Engineer: The target is a DUF1684 domain-containing protein from Bacteroidota, possibly just one domain of it.

Target: MKILQPLLLIAIMVTATSSYSQKTDYKKEIDTWHKKREEKLKAENGWLNLAGLYWLKEGKNTFGSSDKNQIQFPEGTIDDFAGYFERIGTTVKIVVNKEVLINLNGKPIDEAIVFHPDSIKPLALSHKDLRWTIIKREDRIGIRLRNLKSPLLESFHGVERFPVDANWKIEATLVKTDQPIEIPITNVLGQTTKEKSSGKLVFTVNNEKCSLDVLDEEDGFFILFGDETNGDQTYPAGRFLSASKPDKNGKVILDFNKATNPPCAFTAYATCPLPPIQNRLPVAIKAGEKVFGEH

Starting binder, 82 residues: LDAQVADLERRIKELYAEAAKPKGTAGALETLEILLGMVIQYWQHKDTTSLEDLERHARSIDRALKIVARRFKAMLAEQAAQ

This is the structural model for those sequences.
């Protein structure tokens, strides 16, 4: 009796301490993950330094900081007339005005092919603090411009979140299709691509049955979802979530505390996918990132 | 229909670029772009989508419409105060 009472009190204190430590460790895990997420947003290849998106017409497209160009780069960032981009089908050439210094992969150029369908890797162009590449979205070819001195990058103070809540770390079951299927994914430009899917994740929130179709990635799943918070507390179009491949029992963790804004919440210069219609949940997911900026 | 949708996309982008200067207008126009995308998504997939999913999609469209309306009411109120 006397020895059993002290051992029971010690066991109760150890159990209580362990539960508190797990809660604290989980919140720290999510906070650390979110800090890395915010650093990725601020990175040179992130979303906070985008400064322009310009779709190329067939033929010549003049560019520079003057509003007399077909493509106007931000004022004060480059010469008034810097040259032109020439699009012929799916090939883009840059021609640089004399006295303007533009680098391709770190080397000065006067003229170069900067996009070709056979390119394995986008060619990187730079001028002072400007960085740009050519992107292709279906039949549109354009310039995505970055400014390493972007005002948004300098004013960025993080992304507001719902409080971290372990109850939003939800175990789901993967319901596989017999064969991988293709899900149509429509972006904000109305363009649709077909993306591979192994099936859907099924789970329950507040006694409401839910499912989310997944997009297959090399090391897991990518999920585009909407819920009842969109347009109030969260981005109007929906949010992104990543998950690992299923465990041996077909289980997948959906940690909604790691739900993120699409890139379009941070920049007008991204082309973002919309959640497939079946991925709009009938519940409010009060976890993860809240809406950023004025939306 | 596809040509009409493409024309609307172009018109929205032009308004977005022109309106980027006024305070608060960029958010409203971005939400209108999202709304257009949702309507296109409905049109493209309605015949292969369950009624239950379409009803939830319609609620998302309704929320986007309310955001746009609220933003333009605020812009009107600001203009009236000038």
């Amino acid at each position: 009796m006397k020895i059993l009472q002290p051992l029971l009190l010690i066991a109760i204190m150890v159990t209580a301490t362990s539960s508190y430590s797990q809660k604290t460790d989980y919140k720290k895990e999510i906070d650390t993950w979110h800090k890395k997420r915010e650093e990725k947003l601020k990175a040179e290849n992130g979303w906070l330094n985008l400064a322009g998106l310009y779709w190329l017409k067939e033929g010549k497209n003049t560019f520079g900081s003057s509003d007399k160009n077909q493509i106007q780069f931000p004022e004060g960032t480059i010469d008034d007339f810097a040259g032109y981009f020439e699009r012929i089908g799916t090939t883009v050439k840059i021609v640089v005005n004399k006295e303007v210094l533009i680098n391709l992969n770190g080397k000065p150029i006067d003229e170069a092919i900067v996009f070709h369908p056979d390119s394995i890797k986008p060619l990187a162009l730079s001028h002072k603090d400007l960085r740009w590449t050519i992107i292709k979205r279906e039949d549109r070819i354009g310039i995505r411009l970055r400014n390493l001195k972007s005002p948004l990058l300098e004013s960025f103070h993080g992304v507001e979140r719902f409080p971290v809540d372990a109850n939003w770390k939800i175990e789901a079951t993967l319901v596989k299709t017999d064969q991988p299927i293709e899900i149509p994914i429509t972006n904000v430009l109305g363009q649709t691509t077909k993306e591979k899917s192994s099936g859907k994740l099924v789970f329950t929130v507040n006694n409401e049955k839910c499912s989310l179709d997944v997009l297959d990635e090399e090391d897991g799943f990518f999920i585009l979802f909407g819920d009842e918070t969109n347009g109030d507390q969260t981005y109007p179009a929906g949010r992104f979530l990543s998950a690992s491949k299923p465990d041996k029992n077909g289980k997948v963790i959906l940690d909604f505390n790691k739900a993120t804004n699409p890139p379009c919440a941070f920049t007008a210069y991204a082309t973002c996918p919309l959640p497939p219609i079946q991925n709009r949940l009938p519940v409010a997911i009060k976890a993860g990132e809240k809406v950023f900026g004025e939306h | 229909l596809d040509a009409q949708v493409a024309d609307l996309e172009r018109r929205i982008k032009e308004l977005y670029a022109e309106a980027a200067k006024p305070k608060g207008t960029a958010g409203a126009l971005e939400t209108l772009e999202i709304l257009l995308g949702m309507v296109i998504q409905y049109w493209q997939h309605k015949d292969t989508t369950s009624l239950e999913d379409l009803e939830r999609h319609a609620r998302s469209i309704d929320r986007a419409l309310k955001i746009v309306a609220r933003r333009f009411k605020a812009m009107l109120a600001e203009q009236a105060a000038q």

What is the site like?

Analyst: It is mostly loops, including target stretches D227 to A237, L274 to P282 and G293 to H295, beside strand residues such as T186 and T192. The binder meets it chiefly through helices 2 and 3. All structures and effects here come from a model's prediction of the interface, not from measurement.

Engineer: Each trial alters the incumbent, the best binder so far. What do A20V and D53Y do?

Analyst: Predicted affinity decreases sharply. Binder A20, in helix 1, has no stable contact, while D53, in helix 3, rests against target Q278. The variant cannot be placed reliably, so neither substitution can be singled out.

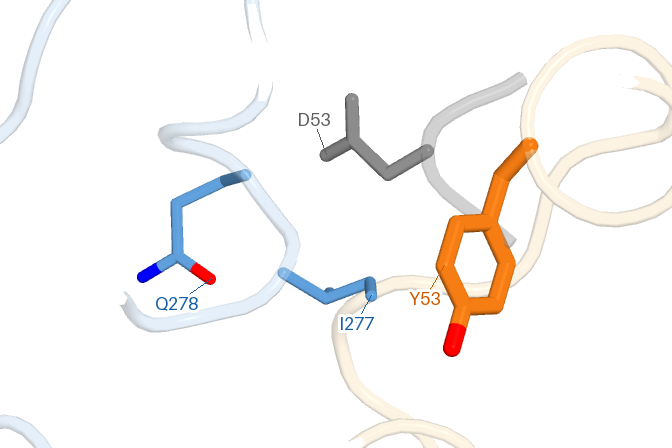
D53Y near target I277 and Q278, with the old side chain gray, the new one orange and target residues blue. Throughout, dashed lines are the polar contacts of just the one model drawn; the text follows the consensus of the predictions, so the two can differ.

Engineer: And Y42S with Q44G, in helix 2?

Analyst: The calculation strongly disfavors them. Binder Y42 only grazes target I277, but Q44 hydrogen-bonds to target T186 and T192. Glycine removes that side chain and tends to destabilize helices, a plausible cause, though no dependable pose emerges.

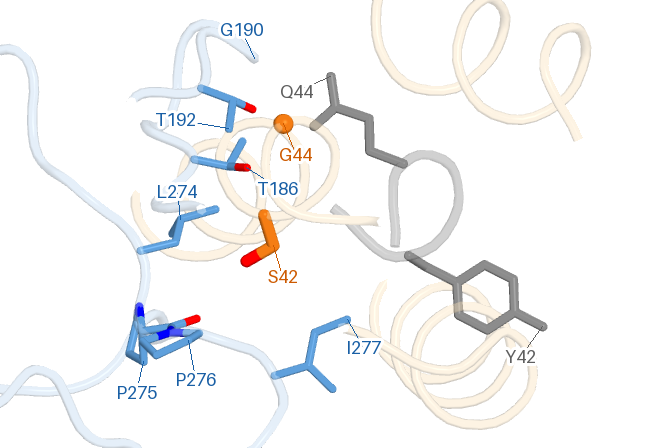
Q44G and Y42S laid onto the earlier pose, near target T186, T192 and I277.

Engineer: What about E30S with Q44K, also in helix 2?

Analyst: This is a better predicted binder, and becomes the incumbent. Binder S30 gives up glutamate's hydrogen bonds to target Y235 and H295. K44 keeps a bond to target T192 and trades T186 for the G190 backbone. Lysine's reach may suit that strand, but the two effects are not separated.

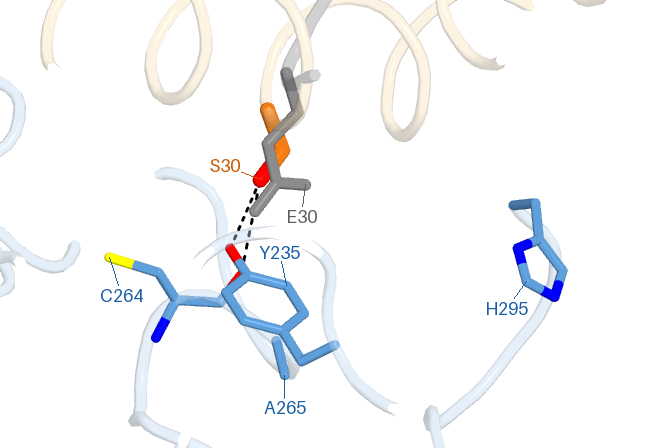
E30S beside target Y235, C264 and H295.

Engineer: Next, G27H with S30E?

Analyst: Predicted affinity increases greatly, and both carry forward. In helix 2, binder G27 has no stable contact, whereas histidine lies against target E294 and H295. The restored E30 hydrogen-bonds to target Y235 again, and binder T31 and I34 pick up target P236. Together they appear to seat this end of the helix better.

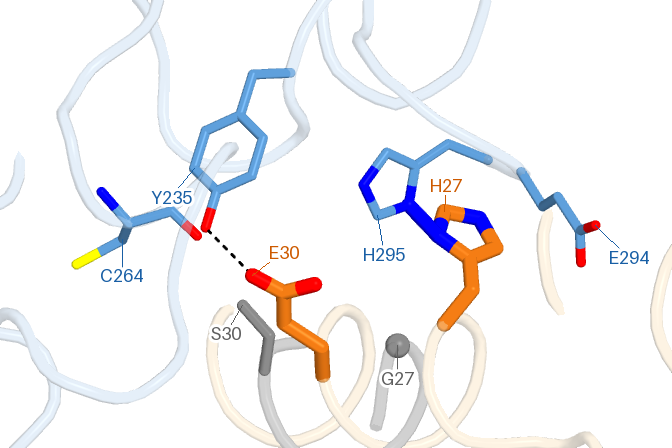
S30E and G27H near target Y235, E294 and H295.

Engineer: How do K44N and R63Y fare?

Analyst: They are expected to hurt badly. Asparagine may be too short for binder K44's bonds to target G190 and T192, and tyrosine removes helix 3's R63 charge beside target E228. Without a trustworthy pose, both explanations are tentative.

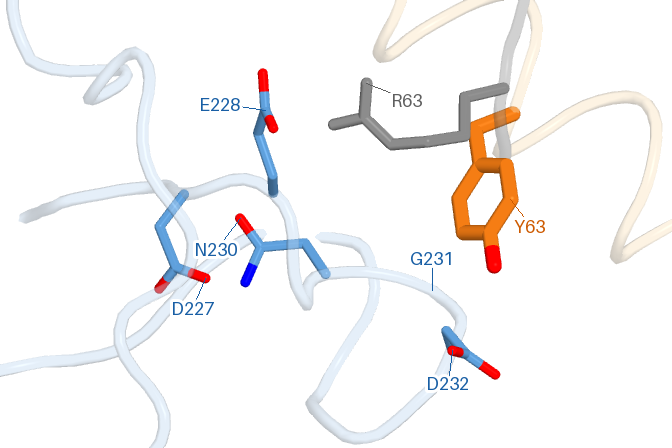
R63Y near target D227, E228 and N230.

Engineer: What does I40V do alone?

Analyst: Predicted affinity is essentially unchanged, so the incumbent stays. Binder I40, in helix 2, just brushes target G190, and the smaller valine makes no lasting contact. That touch seems to matter little.

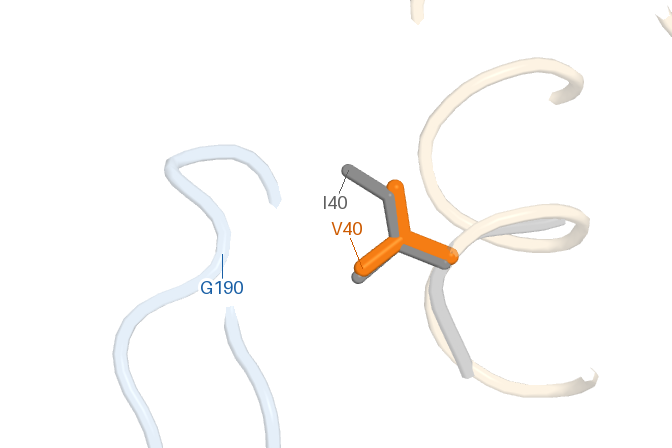
I40V beside target G190.

Engineer: And A64Q, in helix 3?

Analyst: The calculation favors it, and it joins the incumbent. Alanine has no stable partner, while glutamine reaches target N230 and G231. Binder L54 also gains contact with target I277, and S60 regains a hydrogen bond to target R280. A longer polar side chain seems to fill a gap beside the loop.

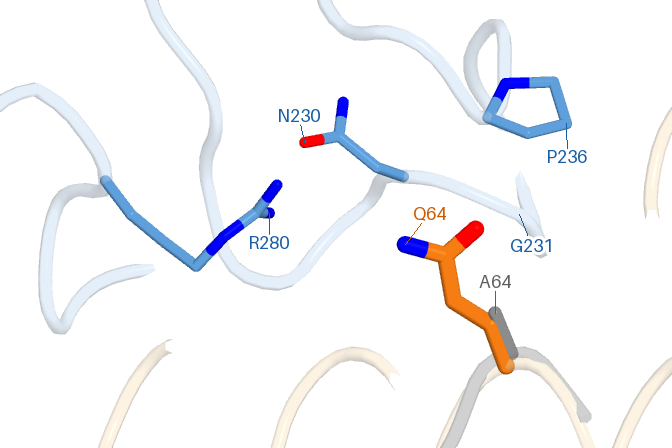
A64Q near target N230, G231, P236 and R280.

Engineer: What happens with S60N and Q64H?

Analyst: They make a much poorer predicted binder. In helix 3, N60 loses serine's hydrogen bond to target R280, and binder R56 loses its bond to that residue's backbone. H64 keeps target N230 and swaps G231 for P236, bonding to its backbone. That new bond apparently cannot offset the losses.

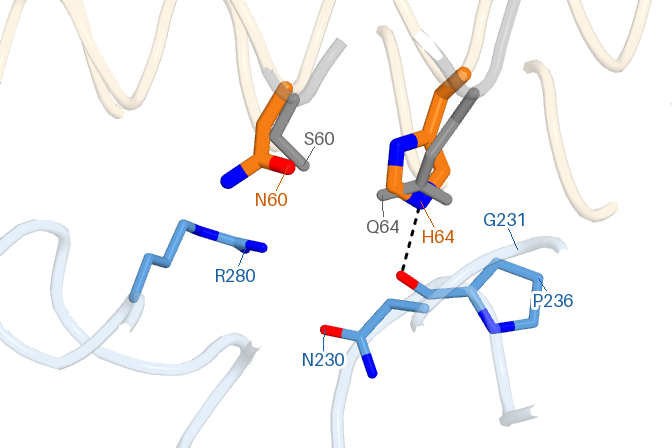
Q64H and S60N near target N230, P236 and R280.

Engineer: And L54N with R56I, on the same helix?

Analyst: Predicted affinity falls steeply. Binder N54 scarcely meets target I277, which leucine packs against. I56 still touches target R280 and P282, but its hydrocarbon side chain cannot replace arginine's hydrogen bond to the R280 backbone. Either loss could matter, and helix 2 sheds contacts too.

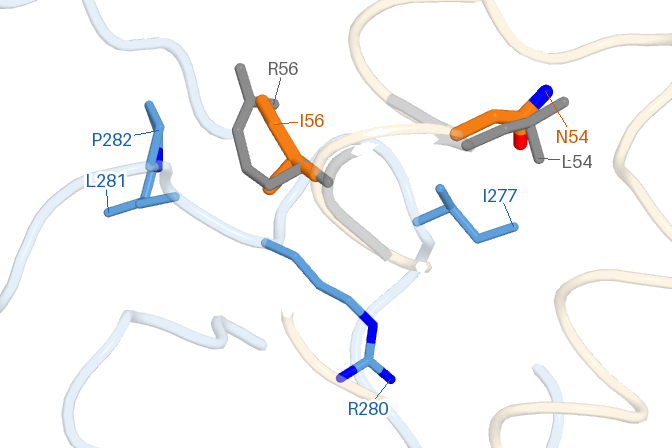
R56I and L54N near target I277, R280 and P282.

Engineer: What about H27Y?

Analyst: It is disfavored by the calculation. Binder H27 hydrogen-bonds to the target E294 backbone in the incumbent. Tyrosine loses that bond, touching target P236, V291 and H295, and binder R71 loses its salt bridge to target D232. Those polar losses may outweigh the added packing.

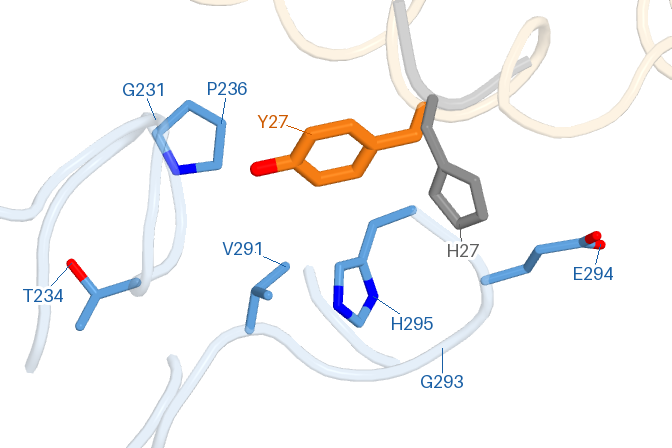
H27Y near target P236, V291, E294 and H295.

Engineer: And H27Y together with E55K?

Analyst: The calculation is about neutral, and the incumbent stays. Binder Y27 now touches only target H295, and position 55, in helix 3, has no stable contact with either side chain. The contacts do not explain the difference from H27Y alone, but they suggest the E294 bond is not indispensable.

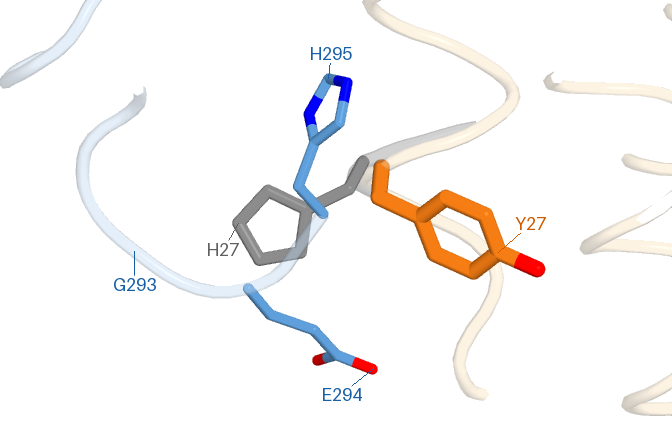
H27Y beside target G293, E294 and H295.

Engineer: How about G37W and M38S, in helix 2?

Analyst: The pair is heavily disfavored by the calculation. Binder G37 only skims target V188 and L274; tryptophan covers V188 through G190 and bonds to the V188 backbone. However, S38 loses methionine's contact with target L274, and binder E30, L54 and R71 lose interactions. The bulky ring may displace the binder, or the lost hydrophobic packing may be responsible.

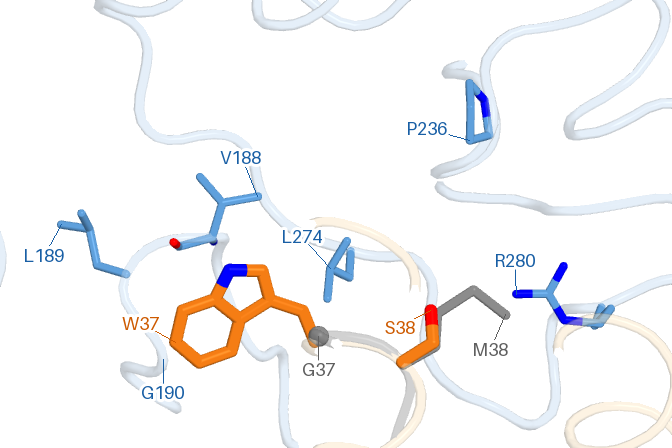
G37W and M38S near target V188, L189, G190 and L274.

Engineer: What do E30D and D53S give?

Analyst: A far poorer predicted binder. Binder D30 keeps the charge but loses target Y235, probably because it is one carbon shorter. S53 shifts from target Q278 to I277. Since an earlier incumbent manages with S30, losing Y235 may not be the whole explanation.

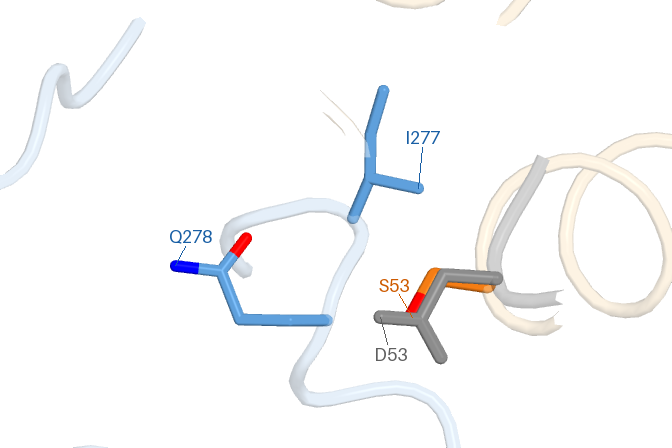
D53S beside target I277 and Q278.

Engineer: And R63M with R71E, in helix 3?

Analyst: These are expected to hurt considerably, and no reliable pose results. Binder R63 lies against target E228, though also near the like-charged R280, and R71 forms a salt bridge with target D232. Removing one positive charge and reversing another plausibly suits this acidic loop poorly.

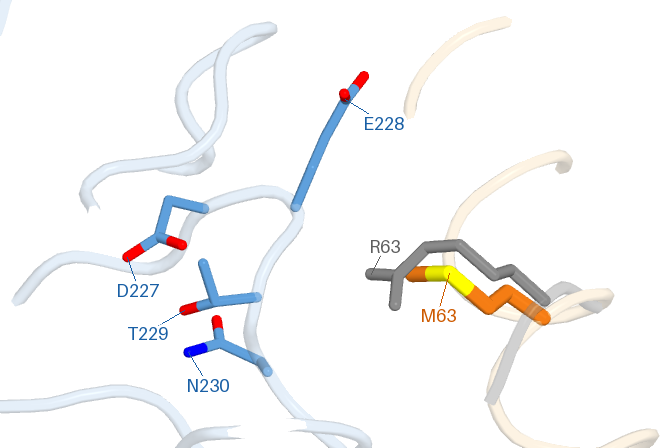
R63M near target D227, E228 and N230.

Engineer: What about D53Y with Q64L?

Analyst: Predicted affinity decreases markedly. Binder D53 contacts target Q278, and Q64 contacts target N230 and G231, but the variant's placement is uncertain. Leucine may suit that polar loop poorly. Both trials containing D53Y lack a convincing pose, which casts suspicion on it without isolating it.

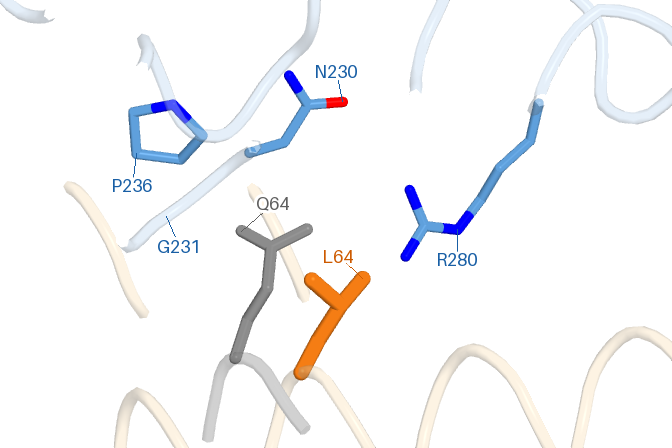
Q64L near target N230, G231 and P236.

Engineer: And I34L with L54F?

Analyst: The calculation disfavors them by a wide margin. Binder L34 keeps target Y235 and P236 but loses A237, and F54 loses target I277. Binder H27 and E30 lose contacts as well. Both substitutions remain hydrophobic, so shape probably matters here.

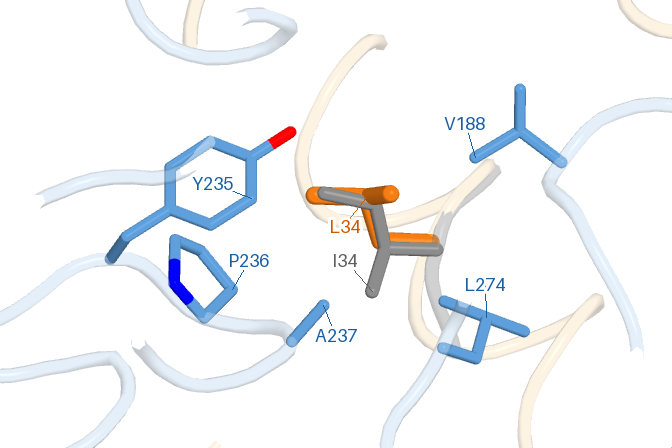
I34L near target Y235, P236 and A237.

Engineer: Which design comes out best overall?

Analyst: The one carrying G27H, Q44K and A64Q, with E30 restored. It is a far better predicted binder than the start, with a confidently modelled interface.

Final sequence: LDAQVADLERRIKELYAEAAKPKGTAHALETLEILLGMVIQYWKHKDTTSLEDLERHARSIDRQLKIVARRFKAMLAEQAAQ

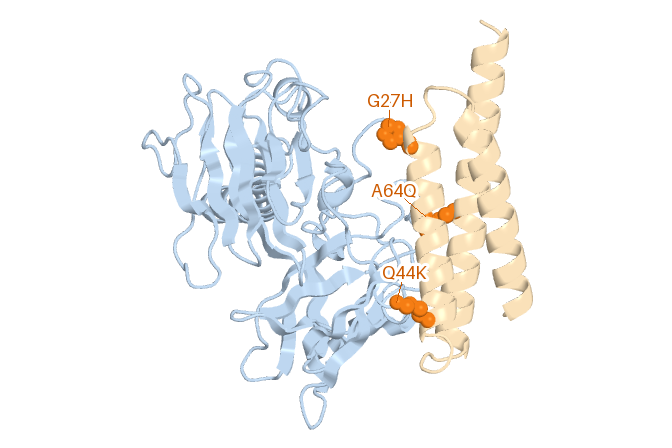
The final complex, with the target pale blue, the binder pale orange and side chains that differ from the start as orange spheres.

Engineer: So what does this target want from a binder?

Analyst: On helix 2, the predictions favor histidine at 27 against target E294 and H295, glutamate at 30 reaching Y235, and isoleucine at 34 across Y235 to A237. Binder M38 and Q41 cover target L274, with Q41 also bonding to the P275 backbone. Position 44 suits a long hydrogen-bond donor facing target G190 and T192.

On helix 3, they favor leucine at 54 against target I277, R56 and a small S60 bonding to target R280, glutamine at 64 beside target N230 and G231, and arginines at 63 and 71 facing the acidic loop.

They argue against shortening the polar side chains that reach the target, removing those positive charges, or adding large aromatics at 37, 53 and 54. Those warnings come from paired substitutions, so they are less certain for any single position.